# Mutating a nanobody against the FDX-ACB domain of phenylalanine-tRNA ligase

A leucine on a helix near the target's C-terminus was the landmark of this site: the nanobody gathered hydrophobic side chains around it and hydrogen-bonded to its backbone. The target was the FDX-ACB domain of human mitochondrial phenylalanine-tRNA ligase.

Target sequence: SKYPAVINDISFWLPSENYAENDFYDLVRTIGGDLVEKVDLIDKFVHPKTHKTSHCYRITYRHMERTLSQREVRHIHQALQEAAVQLLGVEGR

Starting nanobody: EVQLVESGGGVVQPGGSLRLSCAASGFTSIPNMMYWYRQAAGIERELIASIATDGGTRYVDSVKGRFTISRDNSENTMYLQMNSLRAEDTGLYYCAALLIFFDRGIRIYFSVYWGQGTLVTVSS

In silico complex, binder last:
């Protein structure tokens, strides 16, 4: 695409059991559809005292036929954050 | 009125089988994703399987090879075939559905709907 990308990060603490990265990737594809160009896991952190794990994902949004506005991307990204909490049991960071 | 209703739970011996159903009614479109969760006593609800509109499925390791999720989009119903049941599978099984809506192609809304659960007891 010749149109600019919009990049947003999402970080969260994982649930104690049954988190799989592919469940998050499926959720991103479902909510973002064709507007999501790629999703990268860019950071993993294990808290030294609590042993909770945090993941940070970088999501590249791009439209094939027009420029996305920051407002459009913010709405999509926020919906993704909220859905991940409800469906995957993550805790926002 | 949007509803998800689970059925098919019951008491079964180890090694037995059950088939759960999740009937969706009142939806304006077929759900983008549907999920099965289970909750044992004293434990938080856990995601165990998911299925997309195109039939793509995922399972947690503890049920892989024993449970099969499926959906019939024409009847707006999801199923969970549970084989080789173990005592550890005892719990309340919930279905959930994710719907995505676009407002004028720009704003995204989502809704998550939950069923009330159906009890599965695996005991000798």

That leucine was Leu87, and the site also included target Thr30, Ile31 and the acidic Asp23 and Asp26. Numbering is sequential along each chain, with no antibody scheme. Each mutant was ranked against the working design, meaning the best so far. All structures, gains, losses and ties here were computed, not measured.

## Met33Arg

Binder Met33, in CDR1, rested against target Thr30. As far as predicted binding went, Met33Arg was neutral and was not kept. The arginine formed a salt bridge with target Asp26, but the cost of stripping water from both charges may have offset it.

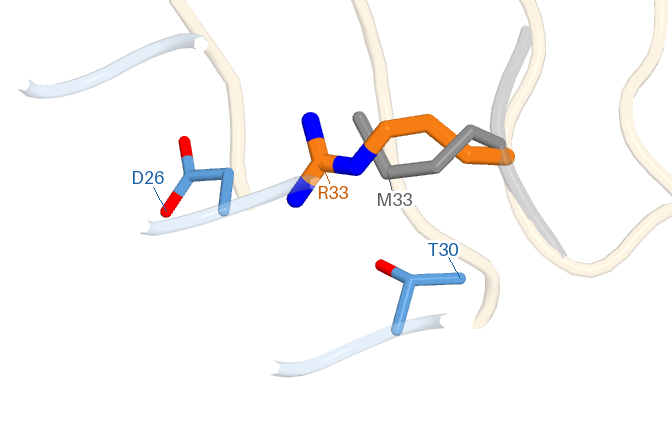
Met33Arg beside target Asp26 and Thr30, with the old side chain gray, the new one orange and target residues blue. Each close-up shows one of several predicted models, with close polar atoms joined by dashes; the description keeps to bonds found in a majority of the models.

## Phe101Tyr + Ile108Leu

In the binder's CDR3, Phe101 had no consistent partner, while Ile108 touched target Ile76. For this pair, predicted binding held steady, so the working design stayed. Tyr101 also lacked a partner, and Leu108 met target Ile31 and Ile76. These conservative swaps probably changed little that mattered.

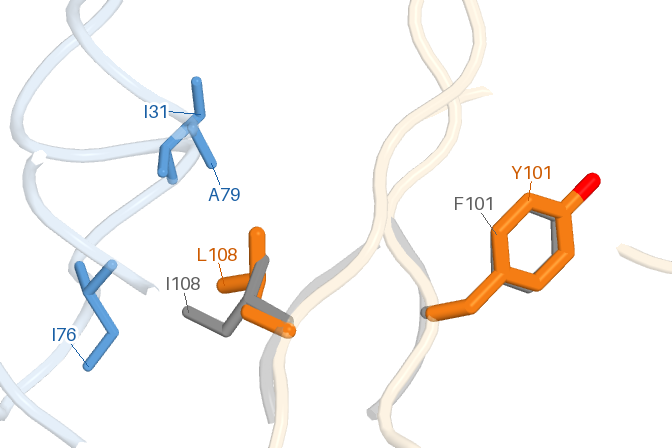
Phe101Tyr + Ile108Leu with target Ile31, Ile76 and Ala79.

## Met33Asn + Ser50Asn

Binder Met33 lay on target Thr30, and Ser50 in CDR2 grazed target Asp23. The computed verdict was weaker binding than the working design. Both asparagines hydrogen-bonded to target Asp26, and Asn33 also to Thr30. Those bonds may not have repaid burying polar groups and losing methionine's packing, though neither mutation was tested alone.

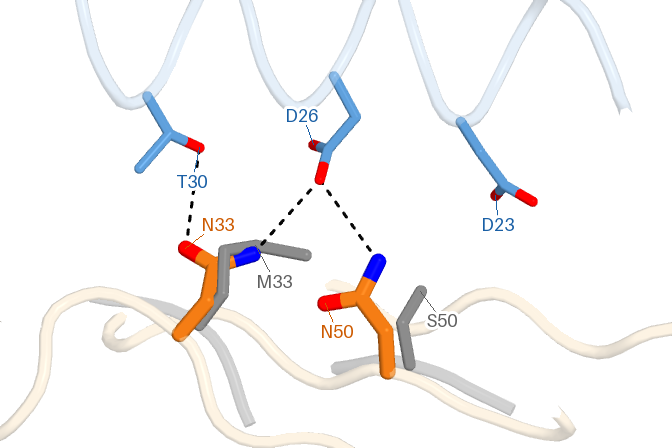
Met33Asn + Ser50Asn with target Asp23, Asp26 and Thr30.

## Val112Asn

Binder Val112, late in CDR3, sat against target Leu87. With Val112Asn, the nanobody was predicted to bind far less tightly. It could not be placed reliably on the target, leaving no contacts to interpret. A polar amide was plausibly a poor partner for the leucine.

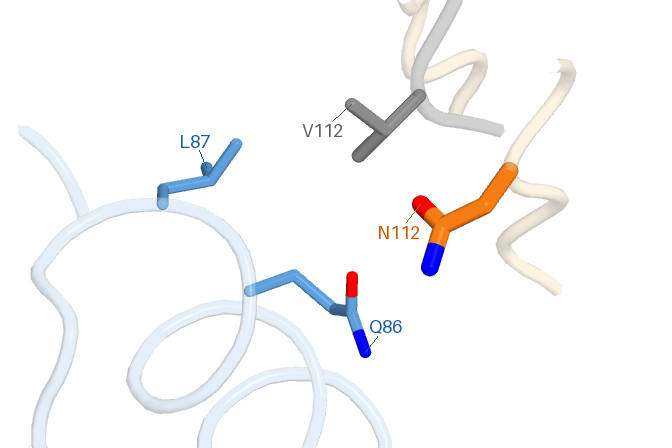
Val112Asn with target Gln86 and Leu87.

## Ile108Lys

Binder Ile108 leaned on target Ile76. In terms of modelled binding, Ile108Lys was neutral and was set aside. The lysine exchanged that packing for a hydrogen bond to the backbone of target Gly32. Together with the earlier leucine, this suggested a tolerant position.

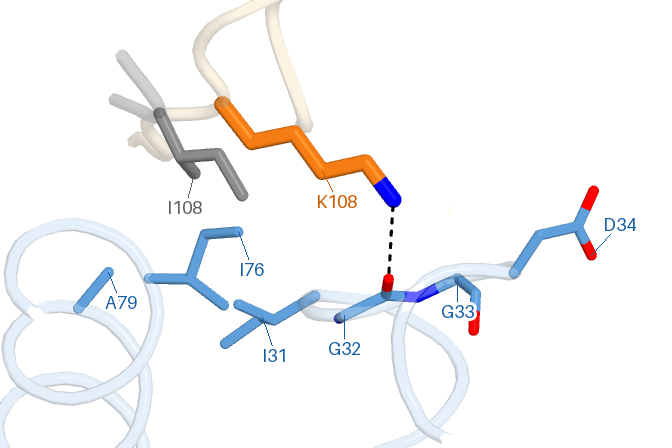
Ile108Lys with target Ile31, Gly32, Gly33, Asp34, Ile76 and Ala79.

## Met33Arg + Ile100Val

Binder Met33 contacted target Thr30, and Ile100 in CDR3 contacted target Ile31. For this pair, predicted binding was slightly higher, and it became the working design.

Arg33 again paired with target Asp26, while Val100 touched both Thr30 and Ile31. Since Met33Arg alone had been neutral, the small gain seemed to need the valine, either by itself or with the arginine. Valine keeps isoleucine's branching with one carbon fewer, and may have fitted the helix more comfortably.

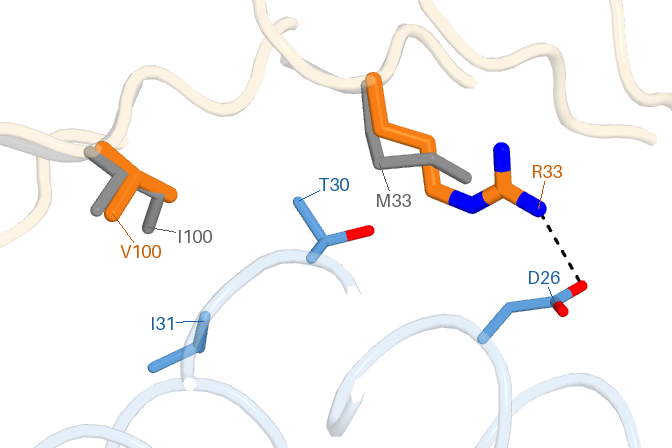
Met33Arg + Ile100Val with target Asp26, Thr30 and Ile31.

## Leu98Trp + Phe110Ile

In CDR3, binder Leu98 spanned target Thr30 and Leu87, while Phe110 covered target Ala79, Glu82 and Ala83. The prediction was greatly weakened binding relative to the working design. No trustworthy bound arrangement emerged. Tryptophan may have been too bulky for the space between the helices, but this mutant could not separate the two mutations.

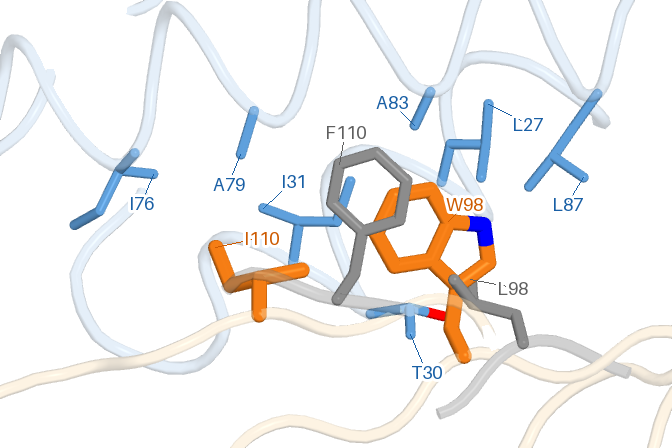
Leu98Trp + Phe110Ile with target residues including Thr30, Ile31, Ala79, Ala83 and Leu87.

## Tyr35Met + Ile106Arg

Binder Tyr35 in CDR1 touched target Leu87, and Ile106 in CDR3 touched target Glu72. With both mutations, the nanobody was predicted to bind about as tightly, and neither was kept.

Met35 made no lasting contact. Arg106 lay against target Glu72 but also target Arg66, so attraction and repulsion may have cancelled. The binder's Arg33 salt bridge disappeared, while its Glu44 gained a hydrogen bond to target Ser16.

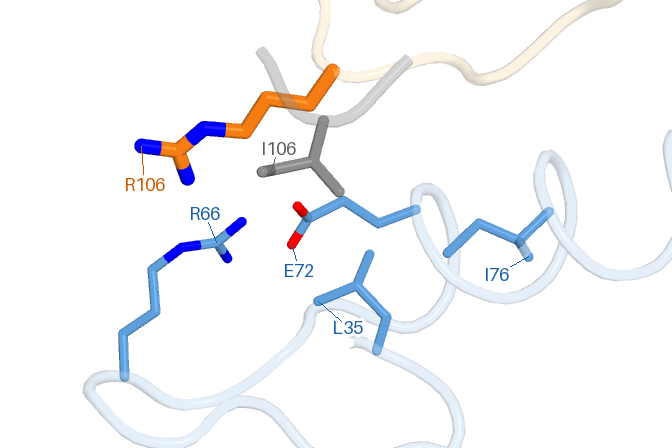
Ile106Arg with target Leu35, Arg66, Glu72 and Ile76.

## Tyr109Lys + Phe110Val

Binder Tyr109 in CDR3 had no regular partner, and Phe110 lay across target Ala79, Glu82 and Ala83. As far as predicted binding went, the pair was beneficial, and both mutations joined the working design.

Val110 settled against target Ile31 and Ala79, while Lys109 made no persistent contact. A compact hydrophobic side chain probably suited this spot between helices better than a ring, although an indirect contribution from the lysine could not be excluded.

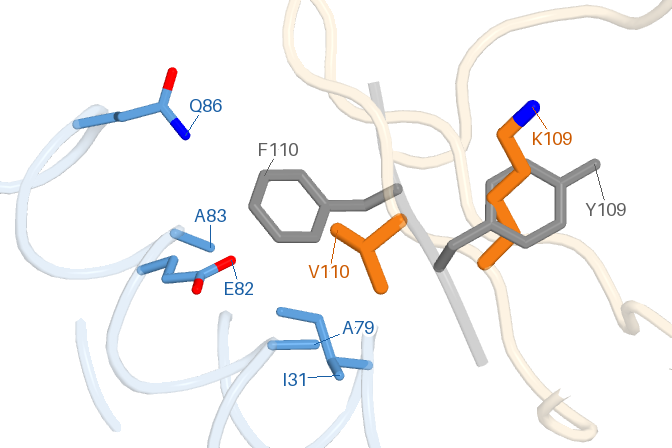
Tyr109Lys + Phe110Val with target Ile31, Ala79, Glu82, Ala83 and Gln86.

## Val112Asn in the updated background

Binder Val112 now touched target Gln86 as well as Leu87. For Val112Asn, computed binding was lower, so valine stayed. Asn112 still reached Leu87, but binder Ile108 lost its packing on target Ile31 and Ile76, and binder Arg33 came near the like charge of target Arg29. Losses in both backgrounds suggested that Leu87 preferred a nonpolar neighbor here.

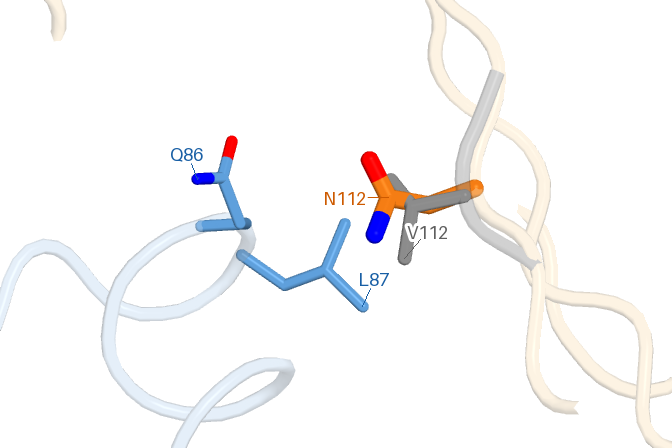
Val112Asn with target Gln86 and Leu87.

## Arg107Leu

Binder Arg107, in CDR3, had no stable target contact in the working design. The computed call on Arg107Leu was slightly improved binding, and it was carried forward.

Leu107 nestled against target His75 and Ile76, while binder Ile108 let go of Ile31 and Ile76. Binder Phe102 picked up target Ile31 and Gly32, and framework Leu47 gained a backbone hydrogen bond to target Asn18. Leucine likely suited this largely nonpolar patch, with the gain limited because some packing merely changed hands.

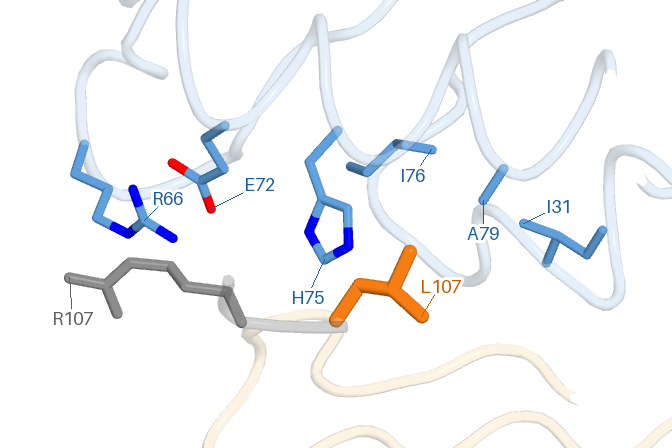
Arg107Leu with target Ile31, Arg66, Glu72, His75, Ile76 and Ala79.

## Phe102Tyr + Leu107Tyr

Binder Phe102 in CDR3 rested on target Ile31 and Gly32, and Leu107 on target His75 and Ile76. With tyrosine at both, the nanobody was expected to bind about as tightly, leaving the working design unchanged.

Tyr102 hydrogen-bonded to the target backbone at Ile31, Gly32 and Gly33, whereas Tyr107 only brushed target Arg71 and His75. New polar bonds may have balanced lost packing.

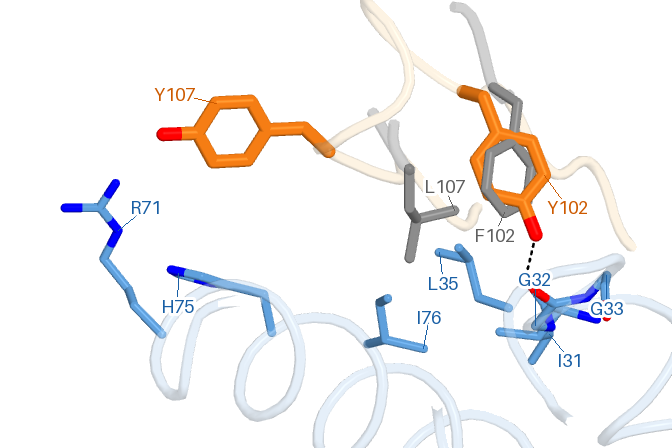
Phe102Tyr + Leu107Tyr with target residues including Ile31, Gly32, Gly33, Arg71, His75 and Ile76.

## Gly105Asp + Val110Ile

Binder Gly105 in CDR3 skimmed target Leu35, Arg66 and Glu72, while Val110 contacted target Ile31 and Ala79. For modelled binding, the pair was neutral and was not adopted.

Asp105 formed a salt bridge with target Arg66 and a hydrogen bond with target His63, and Ile110 extended to target Ala83. Binder Phe102 lost its hold on target Ile31 and Gly32, perhaps cancelling those additions.

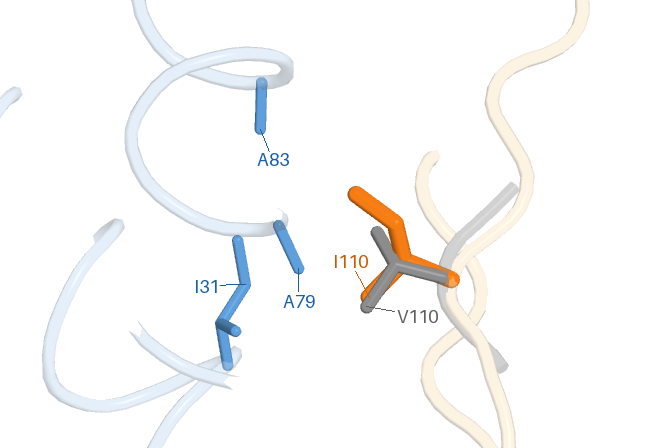
Val110Ile with target Ile31, Ala79 and Ala83.

## Val100Tyr + Phe102Ser

Binder Val100 sat on target Thr30 and Ile31, and Phe102 on target Ile31 and Gly32. For this pair, predicted binding was far lower, and it was rejected. Tyr100 scarcely reached Thr30, and Ser102 had no dependable contact. Losing the hydrophobic cover that both positions gave Ile31 was the likely cause, though each mutation's share remained unknown.

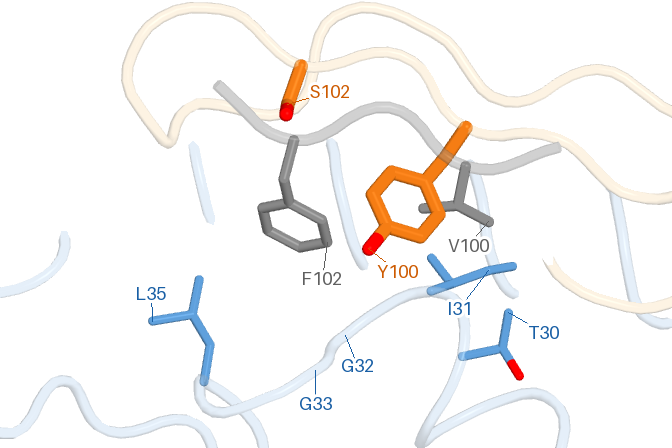
Val100Tyr + Phe102Ser with target Thr30, Ile31, Gly32, Gly33 and Leu35.

## Met33Arg + Ile100Val + Arg107Leu + Tyr109Lys + Phe110Val

The best design overall carried these five mutations. Its predicted binding ranked far above the starting nanobody's, and its interface was modelled with confidence.

Final sequence: EVQLVESGGGVVQPGGSLRLSCAASGFTSIPNRMYWYRQAAGIERELIASIATDGGTRYVDSVKGRFTISRDNSENTMYLQMNSLRAEDTGLYYCAALLVFFDRGILIKVSVYWGQGTLVTVSS

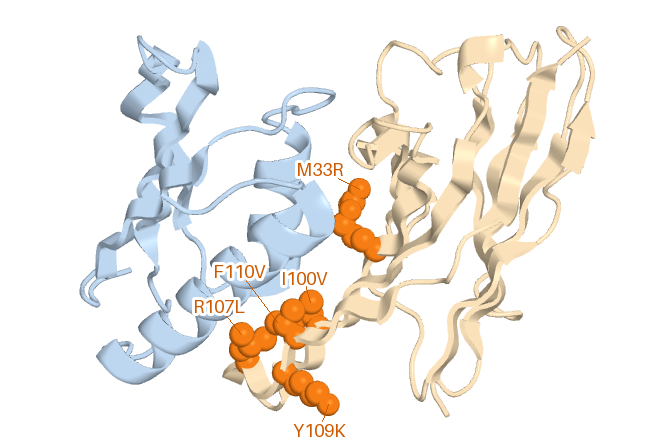
The whole final complex, with the target pale blue, the binder pale orange and side chains that differ from the start as orange spheres.

## What this target wanted from a binder

The predictions favored hydrophobic coverage of the target's helices, mostly by modest aliphatic side chains. Binder Leu98 and Val112 met target Leu87, whose backbone was hydrogen-bonded by framework Tyr37. Binder Val100, Phe102 and Val110 surrounded target Ile31, and binder Leu107 covered target His75 and Ile76.

Polar contacts completed the interface: binder Arg33 and Arg58 paired with target Asp26 and Asp23, respectively, and binder Glu46 and Leu47 bonded to target Asn18. Extra salt bridges or hydrogen bonds did not reliably improve predicted binding, and binder position 108 tolerated both leucine and lysine.

The predictions argued against asparagine at binder position 112. With less certainty, because the mutations came in pairs, they also disfavored asparagines at 33 and 50, large aromatics at 98 or 100, and a small polar residue in place of the ring at 102.